A tyrosine on the first helix of profilin, an actin-binding protein, sits in the site this antibody Fv is modelled against, alongside the C-terminal helix and both ends of the chain. Every structure and binding outcome here is computed, with nothing measured.

The target sequence is: MAGWNAYIDNLMADGTCQDAAIVGYKDSPSVWAAVPGKTFVNITPAEVAVLVGKDRSSFFVNGLTLGGQKCSVIRDSLLQDGEFTMDLRTKSTGGAPTFNITVTMTAKTLVLLMGKEGVHGGMINKKCYEMASHLRRSQY

The starting design is: VH: QVQLVQSGAEVKKPGSSVKVSCKASGGSFKDHPISWVRQAPGQGLEWMGGIITSSGTTNYAQKFQGRVTITADESTSTAYMELSSLRSEDTAVYYCARDVGPAAIGLGIWGQGTMVTVSS VL: DIQMTQSPSTLSASVGDRVTITCRASRDIFTFLAWYQQKPGKAPKLLIYLASSLQSGVPSRFSGSGSGTEFTLTISSLQPDDFATYYCQQLYDPDSLTFGGGTKVEIK

A model of the two together, with the target as the first chain:
Amino acid sequence: MAGWNAYIDNLMADGTCQDAAIVGYKDSPSVWAAVPGKTFVNITPAEVAVLVGKDRSSFFVNGLTLGGQKCSVIRDSLLQDGEFTMDLRTKSTGGAPTFNITVTMTAKTLVLLMGKEGVHGGMINKKCYEMASHLRRSQY
Amino acid sequence: QVQLVQSGAEVKKPGSSVKVSCKASGGSFKDHPISWVRQAPGQGLEWMGGIITSSGTTNYAQKFQGRVTITADESTSTAYMELSSLRSEDTAVYYCARDVGPAAIGLGIWGQGTMVTVSS
Amino acid sequence: DIQMTQSPSTLSASVGDRVTITCRASRDIFTFLAWYQQKPGKAPKLLIYLASSLQSGVPSRFSGSGSGTEFTLTISSLQPDDFATYYCQQLYDPDSLTFGGGTKVEIK
């Protein structure tokens, strides 16, 4: 899948986000594009399976990981028609900052976006949602 | 380096059809949308339609619906635009262009253009 | 169809000037807008995609901004190579990828 880096570059362009990825979730899950050297580039097929899986309750109790980064699930509408979003926050120990994450689902992909310190989750959600909606309108 | 090479200029009579080809070389054609855009002398750019070559999915501007057909041949990396029932107002340069991404975000690679002149 | 209105239609400027061209959409298109440069007898050239992302090989004096319904292309210091016609295009609606009417930038 060529040309997906342009979408990552654009998601990163306004300086509000620290990480972004587009991940294929069908058949053999894989990262199609991501910010190099960050967290989302390391997302595994097992992590994708948790995100798109039938069990929509266990991760509220146990959390989940993305590229090995532990996260709390704040809100899950990922499989809900008309929404297709999931909001998460990174977990921290020792007072390190935490960051807001949105995951959105399209016909073929997950679009993930992580905000910088202090960036409001609503901004991350809207930005991620609008990119995913564009992919859906283009049958991705 | 991907290049789009179009067929040569054509002179046509009113009521006839024209089929312009657009061949991709030096890279992948298959994963990115191809658009057809025309420009009448001294006028602006007008989107006519496009195709996603891997699926064969087409979209046509309403103005051209029923007169334009866009196709592709994956084996030759070539897209085609056929415009029927030609009129003098169809005199224009016809461009093919490939989007920078799989979902349309901007036409990054353009063919050289094909002049089509419709005259009696 | 989404109508794209460019202004001005013609702009006279000198080398070194800061040039701003605007494009307005008839509805919210978020950031799904591209900018092109065209010189006489040549195919258009992509400058900006997704409202603000600079295409590879385009000089950094070009920048794009805006979202929703109002967008701008800025040339920070006009160069002789920049005298051309500029077009915006919305790519929000996959059924109709409409262009603006163009802005011709001429030497003053």
């Amino acid at each position: 899948m060529a040309g997906w880096n342009a979408y990552i570059d654009n998601l990163m362009a306004d300086g509000t986000c620290q990480d972004a990825a587009i991940v294929g979730y069908k058949d053999s899950p894989s990262v199609w594009a991501a910010v190099p050297g960050k967290t989302f580039v390391n997302i595994t097929p097992a992590e994708v399976a948790v995100l798109v899986g039938k069990d929509r309750s266990s991760f509220f109790v146990n959390g989940l990981t993305l590229g090995g980064q532990k996260c709390s699930v704040i809100r899950d509408s990922l499989l809900q028609d008309g929404e297709f979003t999931m909001d998460l926050r990174t977990k921290s120990t020792g007072g390190a900052p935490t960051f807001n994450i949105t995951v959105t689902m399209t016909a073929k992909t997950l679009v993930l976006l992580m905000g910088k310190e202090g960036v409001h989750g609503g901004m991350i959600n809207k930005k991620c949602y609008e990119m995913a909606s564009h992919l859906r309108r283009s049958q991705y | 380096q991907v290049q789009l090479v179009q067929s040569g200029a054509e002179v046509k009579k009113p009521g006839s059809s024209v089929k312009v080809s657009c061949k991709a070389s030096g890279g992948s054609f298959k994963d990115h949308p191809i658009s057809w855009v025309r420009q009448a002398p001294g006028q602006g750019l007008e989107w006519m339609g496009g195709i996603i070559t891997s699926s064969g999915t087409t979209n046509y501007a309403q103005k051209f619906q029923g007169r334009v057909t866009i196709t592709a041949d994956e084996s030759t990396s070539t897209a085609y635009m056929e415009l029927s029932s030609l009129r003098s107002e169809d005199t224009a340069v016809y461009y093919c262009a490939r989007d920078v991404g799989p979902a349309a975000i901007g036409l990054g690679i353009w063919g050289q253009g094909t002049m089509v002149t419709v005259s009696s | 169809d989404i109508q794209m209105t460019q202004s001005p239609s013609t702009l006279s400027a000198s080398v070194g000037d800061r040039v701003t061209i605007t494009c307005r959409a008839s509805r919210d298109i978020f950031t799904f807008l591209a900018w092109y440069q065209q010189k006489p007898g040549k195919a258009p050239k992509l400058l900006i995609y997704l409202a603000s992302s600079l295409q590879s090989g385009v000089p950094s004096r070009f920048s794009g901004s805006g979202s929703g319904t109002e967008f701008t292309l800025t040339i920070s210091s006009l160069q002789p190579d920049d005298f051309a016609t500029y077009y915006c295009q919305q790519l929000y609606d996959p059924d109709s990828l409409t262009f603006g009417g163009g802005t011709k930038v001429e030497i003053k």

Antibody residues are marked HC (heavy chain) or LC (light chain) and numbered sequentially along each chain; unmarked residues are profilin's. Each trial edits the template, the best design so far.

What does HC A103→M/HC I105→V/LC Y92→F do to the predicted interaction? It loosens it greatly. In the template, both HC positions, in CDR-H3, rest on Y7, the backbone of HC A103 hydrogen-bonds to it, and LC Y92 holds R137. The variant has no reliable pose, so disturbing both Y7 contacts is only a plausible cause.

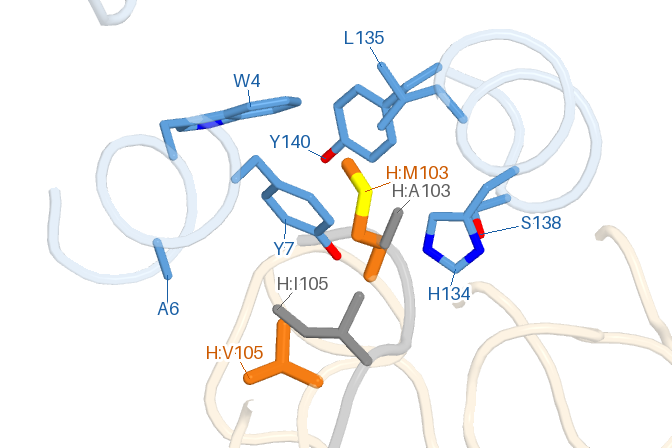
HC A103→M/HC I105→V near Y7 and H134, with old side chains gray, new ones orange and target residues blue. The close-ups each come from a single predicted structure, whose polar contacts are dashed; some don't hold up in repeat predictions, and the text doesn't count them.

Is the HC A103→M/LC L50→R/LC S53→G version predicted to be a better binder? No, a far poorer one. Again the model cannot place it confidently. Methionine may crowd the space beside Y7, but the LC edits also replace two CDR-L2 residues that hydrogen-bond to N10, so the blame cannot be assigned.

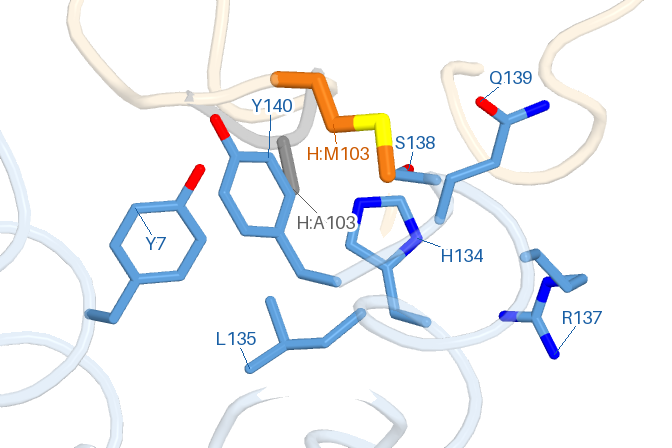
HC A103→M near Y7 and H134, laid onto the template's pose.

Would HC V100→Q/LC P94→Q be a gain or a loss for modelled binding? A large loss. HC V100 only grazed G3, and glutamine there finds no steady partner. LC Q94, in CDR-L3, trades proline's packing on R137 for hydrogen bonds to H134 and S138. Meanwhile, bonds to A2, N10 and R137 disappear elsewhere, which may outweigh the new ones.

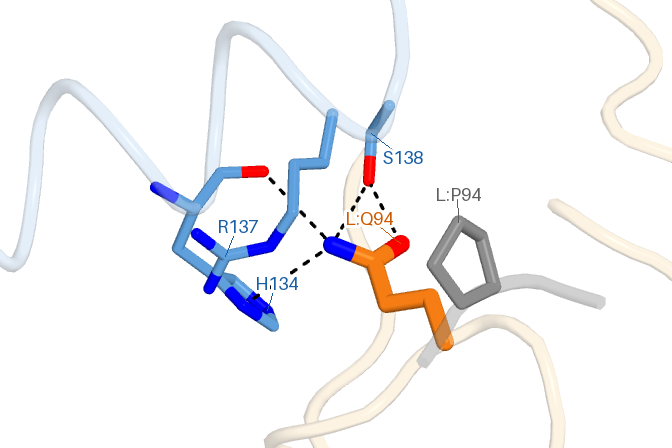
LC P94→Q beside H134, R137 and S138.

Does HC S55→L/LC L91→N push the predicted affinity up or down? Up, and this variant becomes the template. The CDR-H2 serine had no lasting contact, whereas leucine lies against K108 and Y140, probably burying nonpolar surface. LC position 91 skims H134 either way. The gain comes despite HC H32 losing its bond to A2 and HC A103 shifting its packing from Y7 to L135.

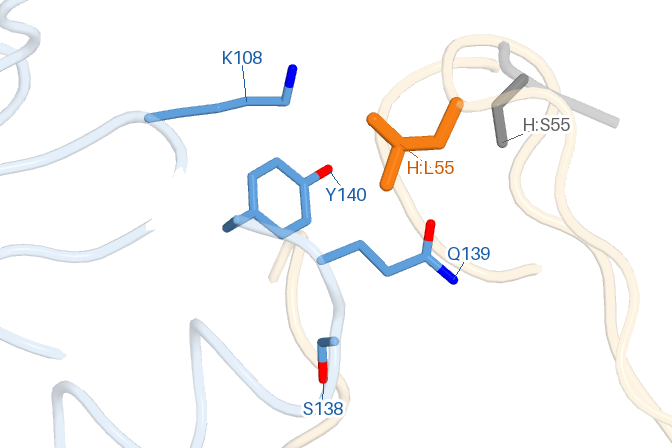
HC S55→L beside K108 and Y140.

Is the HC H32→Y/HC A104→P/LC F30→T variant expected to bind more tightly than the template? Yes, and all three edits carry forward. In CDR-H1, histidine only brushed G3; tyrosine covers it and hydrogen-bonds to its backbone, which a glycine leaves accessible. HC P104 keeps the backbone bond to H134 and may stiffen the loop, while LC T30 still meets E130. HC A103 returns to Y7, and LC P94 adds S138. No edit can take sole credit.

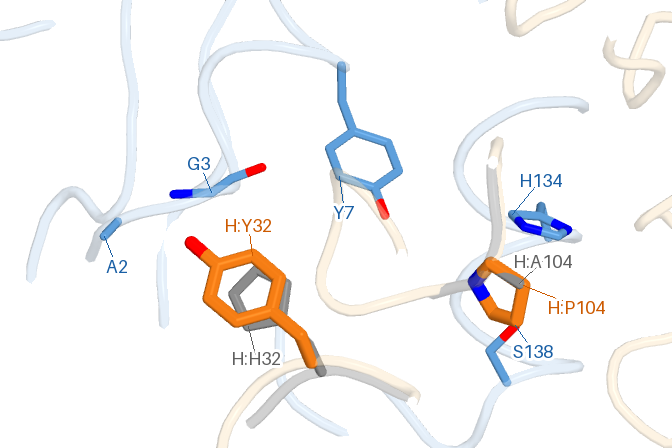
HC A104→P/HC H32→Y near G3 and H134.

How does HC T53→L/HC S54→K affect the computed interaction? Not notably, so the template stays. HC position 53 has no steady contact before or after, and lysine merely grazes M1 and Y140, much as serine grazed Y140. Both seem too peripheral to matter here.

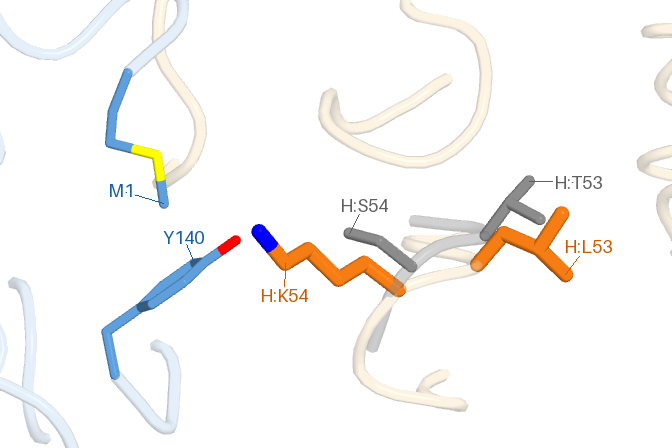
HC S54→K/HC T53→L near M1 and Y140.

Does HC S54→K/LC P94→I make a better binder in the predictions? No, they are on par, and the template stands. Lysine stays marginal, and isoleucine takes over proline's packing on R137 and S138. New contacts elsewhere with S138, Q139 and H134 may be offset by HC A103 no longer resting on Y7.

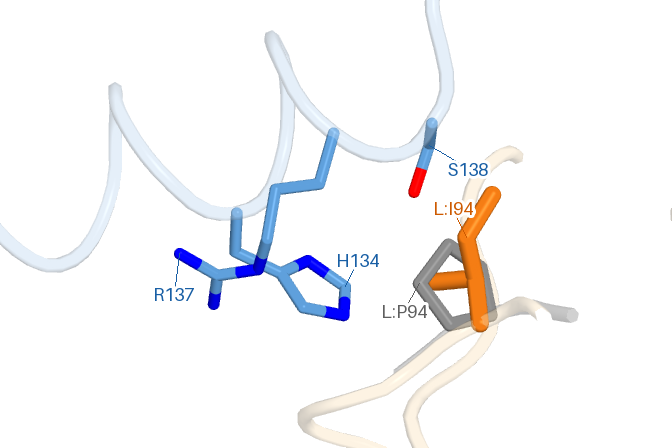
LC P94→I beside R137 and S138.

Is HC S54→K/HC G108→D/LC P94→I a predicted gain or loss? Neither, and it is not kept. The lysine and isoleucine make the same contacts as before. The added aspartate, like the CDR-H3 glycine it replaces, does not engage profilin, which probably explains its lack of effect.

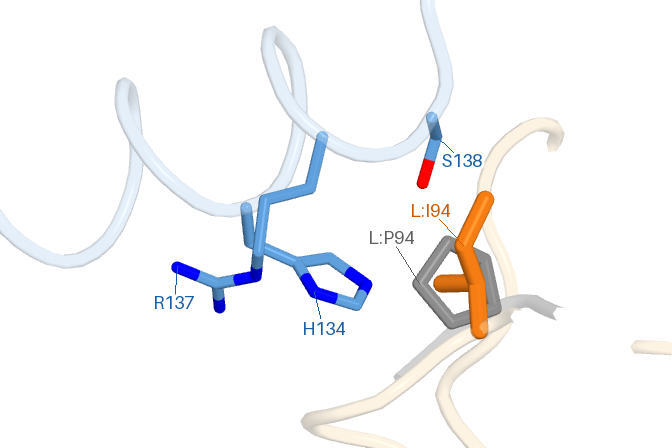
LC P94→I near H134, R137 and S138.

Which way does HC Y32→R/HC V100→A move the modelled affinity? Sharply down. Both old side chains lay near G3, the tyrosine covering it and bonding to its backbone. A flexible, charged arginine may be a poor substitute for that flat ring, though no dependable pose emerges to confirm it.

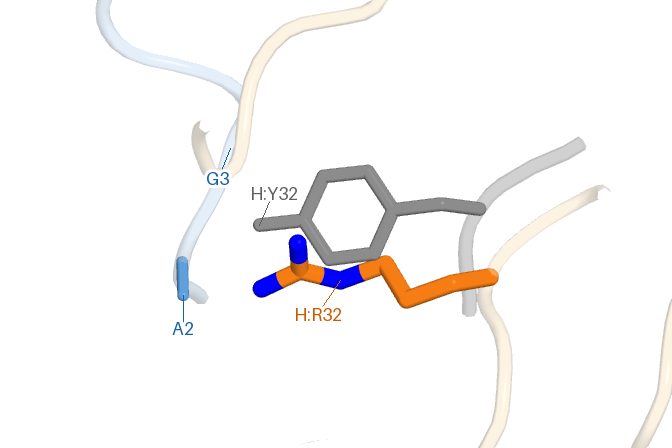
HC Y32→R near A2 and G3, laid onto the template's pose.

Should HC Y32→W/HC P102→A/LC Y49→V bind more tightly, by the model? No, far less tightly. Tryptophan lies on A2 and G3 but loses tyrosine's hydrogen bond. HC P102 nestled among G3, W4, Y7 and Y140; alanine gains a backbone bond to G3 but no longer reaches either tyrosine. Valine at the LC framework position gives up A6, and HC A103 slips off Y7. Thinner packing around the first helix is a likely cause.

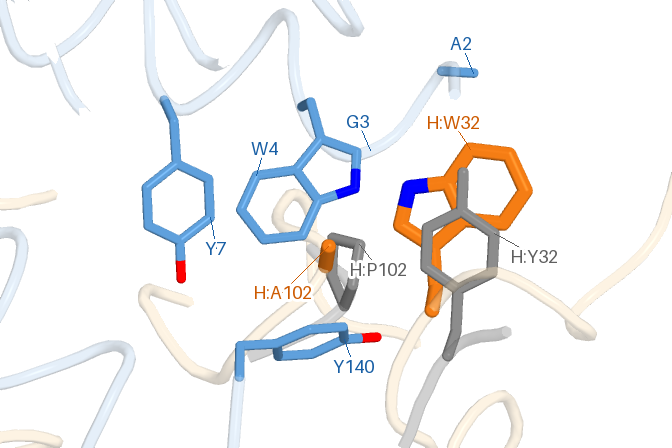
HC P102→A/HC Y32→W among G3, W4, Y7 and Y140.

What happens to the predicted interaction with LC Y49→R/LC L50→R? It loosens greatly, and no trustworthy pose remains. The old residues lay against A6 and N10. Two adjacent positive charges probably suit that small, uncharged patch poorly, even with D9 nearby.

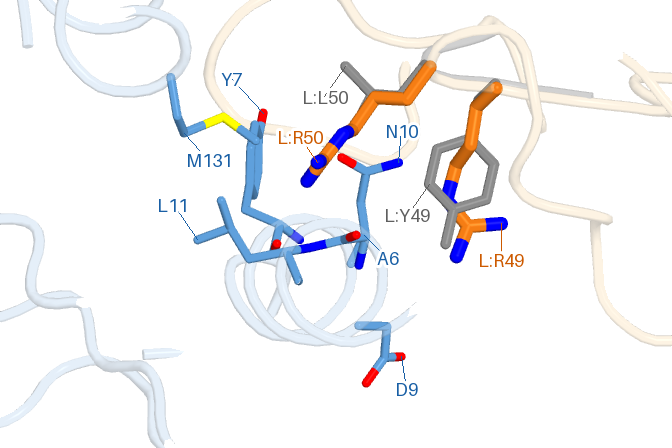
LC L50→R/LC Y49→R near A6, D9 and N10, laid onto the template's pose.

Is HC S54→I/LC N91→L a better binder by computation? No, the two are level, so the template is unchanged. These positions only skim Y140 and H134, respectively, before and after. That leucine returns to LC position 91 without evident cost suggests the earlier gain came mainly from HC L55.

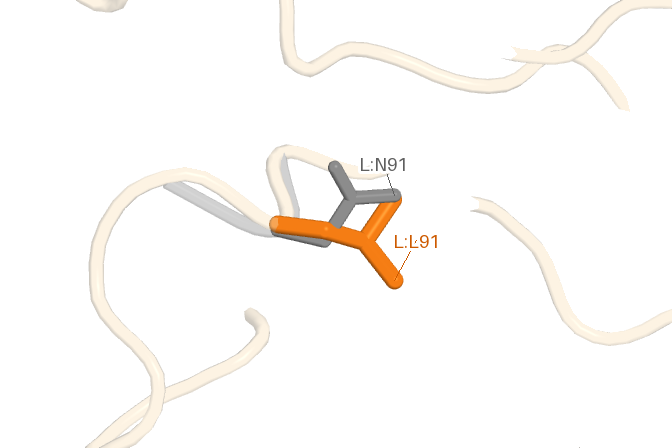
LC N91→L, with no target residue close enough to draw.

Would HC S54→D/HC G101→N/HC P102→S bring a gain or a loss in expected binding? A heavy loss. The serine and glycine were marginal contacts, but the proline sat among three aromatic rings, where a small polar serine is probably a poor fit. Replacing glycine could also strain the loop. With no convincing pose, both ideas remain inferences.

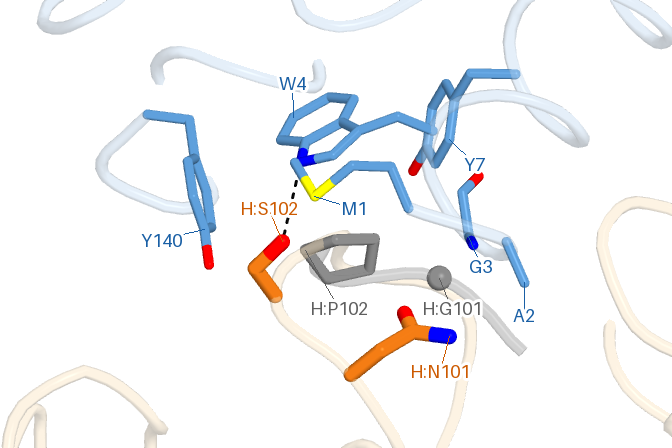
HC P102→S/HC G101→N near W4, Y7 and Y140.

Does predicted affinity rise or fall with HC P102→L/HC P104→N/LC P94→A? It falls steeply. Leucine still packs on G3, W4 and Y140 and adds backbone bonds to Y7 and Y140, while asparagine keeps the bond to H134. However, neither HC L102 nor HC A103 now packs on Y7, and LC A94 scarcely reaches R137 and S138. Removing three prolines may also leave the loops too flexible.

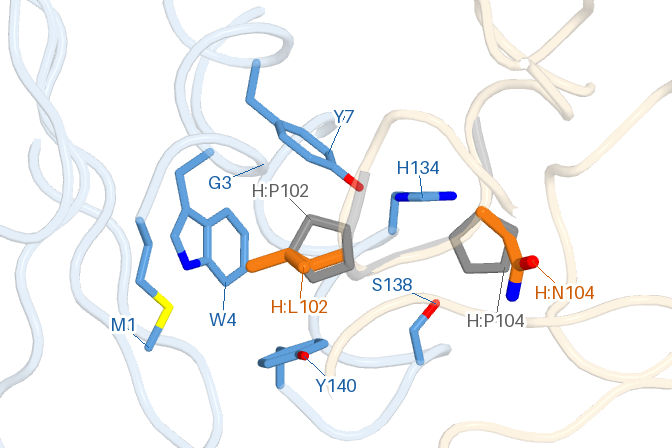
HC P102→L/HC P104→N near W4, Y7, H134 and Y140.

Is LC T30→S/LC P94→V predicted to bind more tightly? No, about as tightly, and the template remains. In CDR-L1, serine swaps packing on E130 for a hydrogen bond to it, apparently an even exchange. Valine, like isoleucine, preserves the packing on R137 and S138.

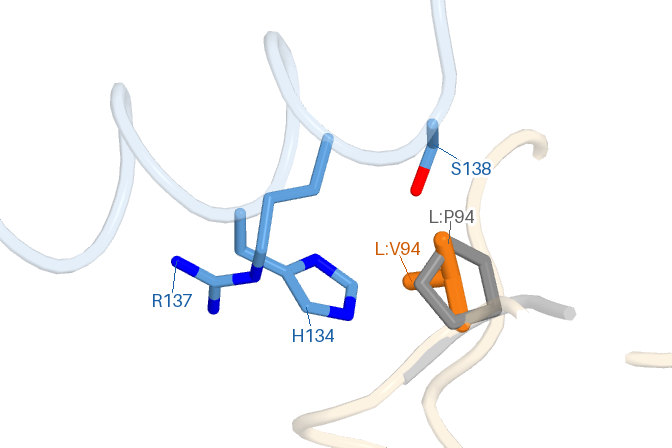
LC P94→V beside R137 and S138.

What does HC L55→W/LC S53→G/LC Y92→K do to the modelled interaction? It loosens it. Tryptophan spreads beyond Y140 to K108 and Q139, and lysine leaves R137 to form a salt bridge with E130 and a backbone bond to H134. LC D93 pairs with R137, and LC T31 bonds to N10 as glycine lets go of it. Yet HC Y32 loses G3 entirely. Exposed salt bridges often repay little, so they may not cover these losses.

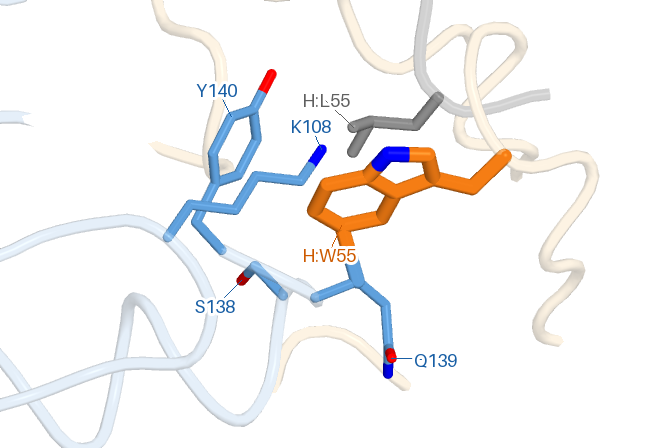
HC L55→W beside K108, Q139 and Y140.

Is the HC P102→M/LC F32→H/LC P94→L version a better predicted binder? No, a much poorer one. The old residues held the aromatic cluster, M131 and H134, and R137 and S138, respectively. The variant settles on a different surface, around F60, N62, I74 and R75, suggesting that changing all three supports together undoes the original fit.

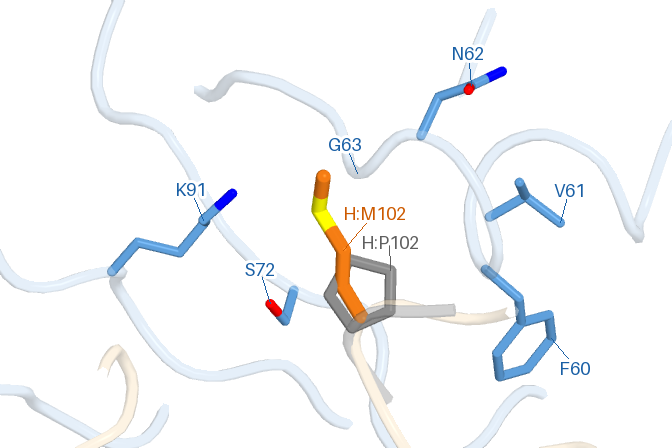
HC P102→M near F60 and N62, with the template laid onto the variant's pose.

The best design overall carries HC H32→Y/HC S55→L/HC A104→P/LC F30→T/LC L91→N. It is predicted to bind far better than the starting design, with a confidently modelled interface.

Its sequence is: VH: QVQLVQSGAEVKKPGSSVKVSCKASGGSFKDYPISWVRQAPGQGLEWMGGIITSLGTTNYAQKFQGRVTITADESTSTAYMELSSLRSEDTAVYYCARDVGPAPIGLGIWGQGTMVTVSS VL: DIQMTQSPSTLSASVGDRVTITCRASRDITTFLAWYQQKPGKAPKLLIYLASSLQSGVPSRFSGSGSGTEFTLTISSLQPDDFATYYCQQNYDPDSLTFGGGTKVEIK

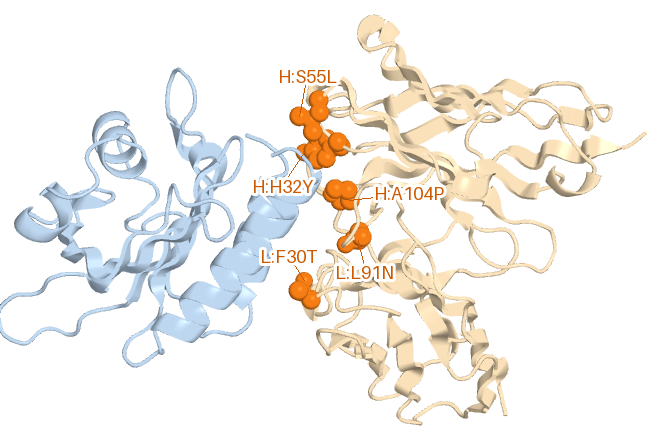
The whole final complex, with profilin pale blue, the binder pale orange and side chains that differ from the start as orange spheres.

The predictions favor a compact, nonpolar CDR-H3: HC P102 among G3, W4, Y7 and Y140, HC A103 and HC I105 on Y7, and the backbone of HC P104 bonded to H134. Around it, they favor tyrosine at HC position 32 to cover and hydrogen-bond G3, and leucine at HC position 55 against Y140. LC Y49, LC L50 and LC S53 supply packing and a hydrogen bond along A6 and N10, while aromatic LC F32 and LC Y92 hold M131, H134 and R137. LC position 94 accepts proline, valine or isoleucine, and LC position 30 a small hydroxyl side chain beside E130.

The predictions disfavor replacing HC P102, enlarging HC A103, putting arginine against the first helix or G3, and trading established packing for extra polar contacts, although each warning rests on combined edits. Changes at the fringe, such as HC positions 53, 54 and 108, show no predicted benefit.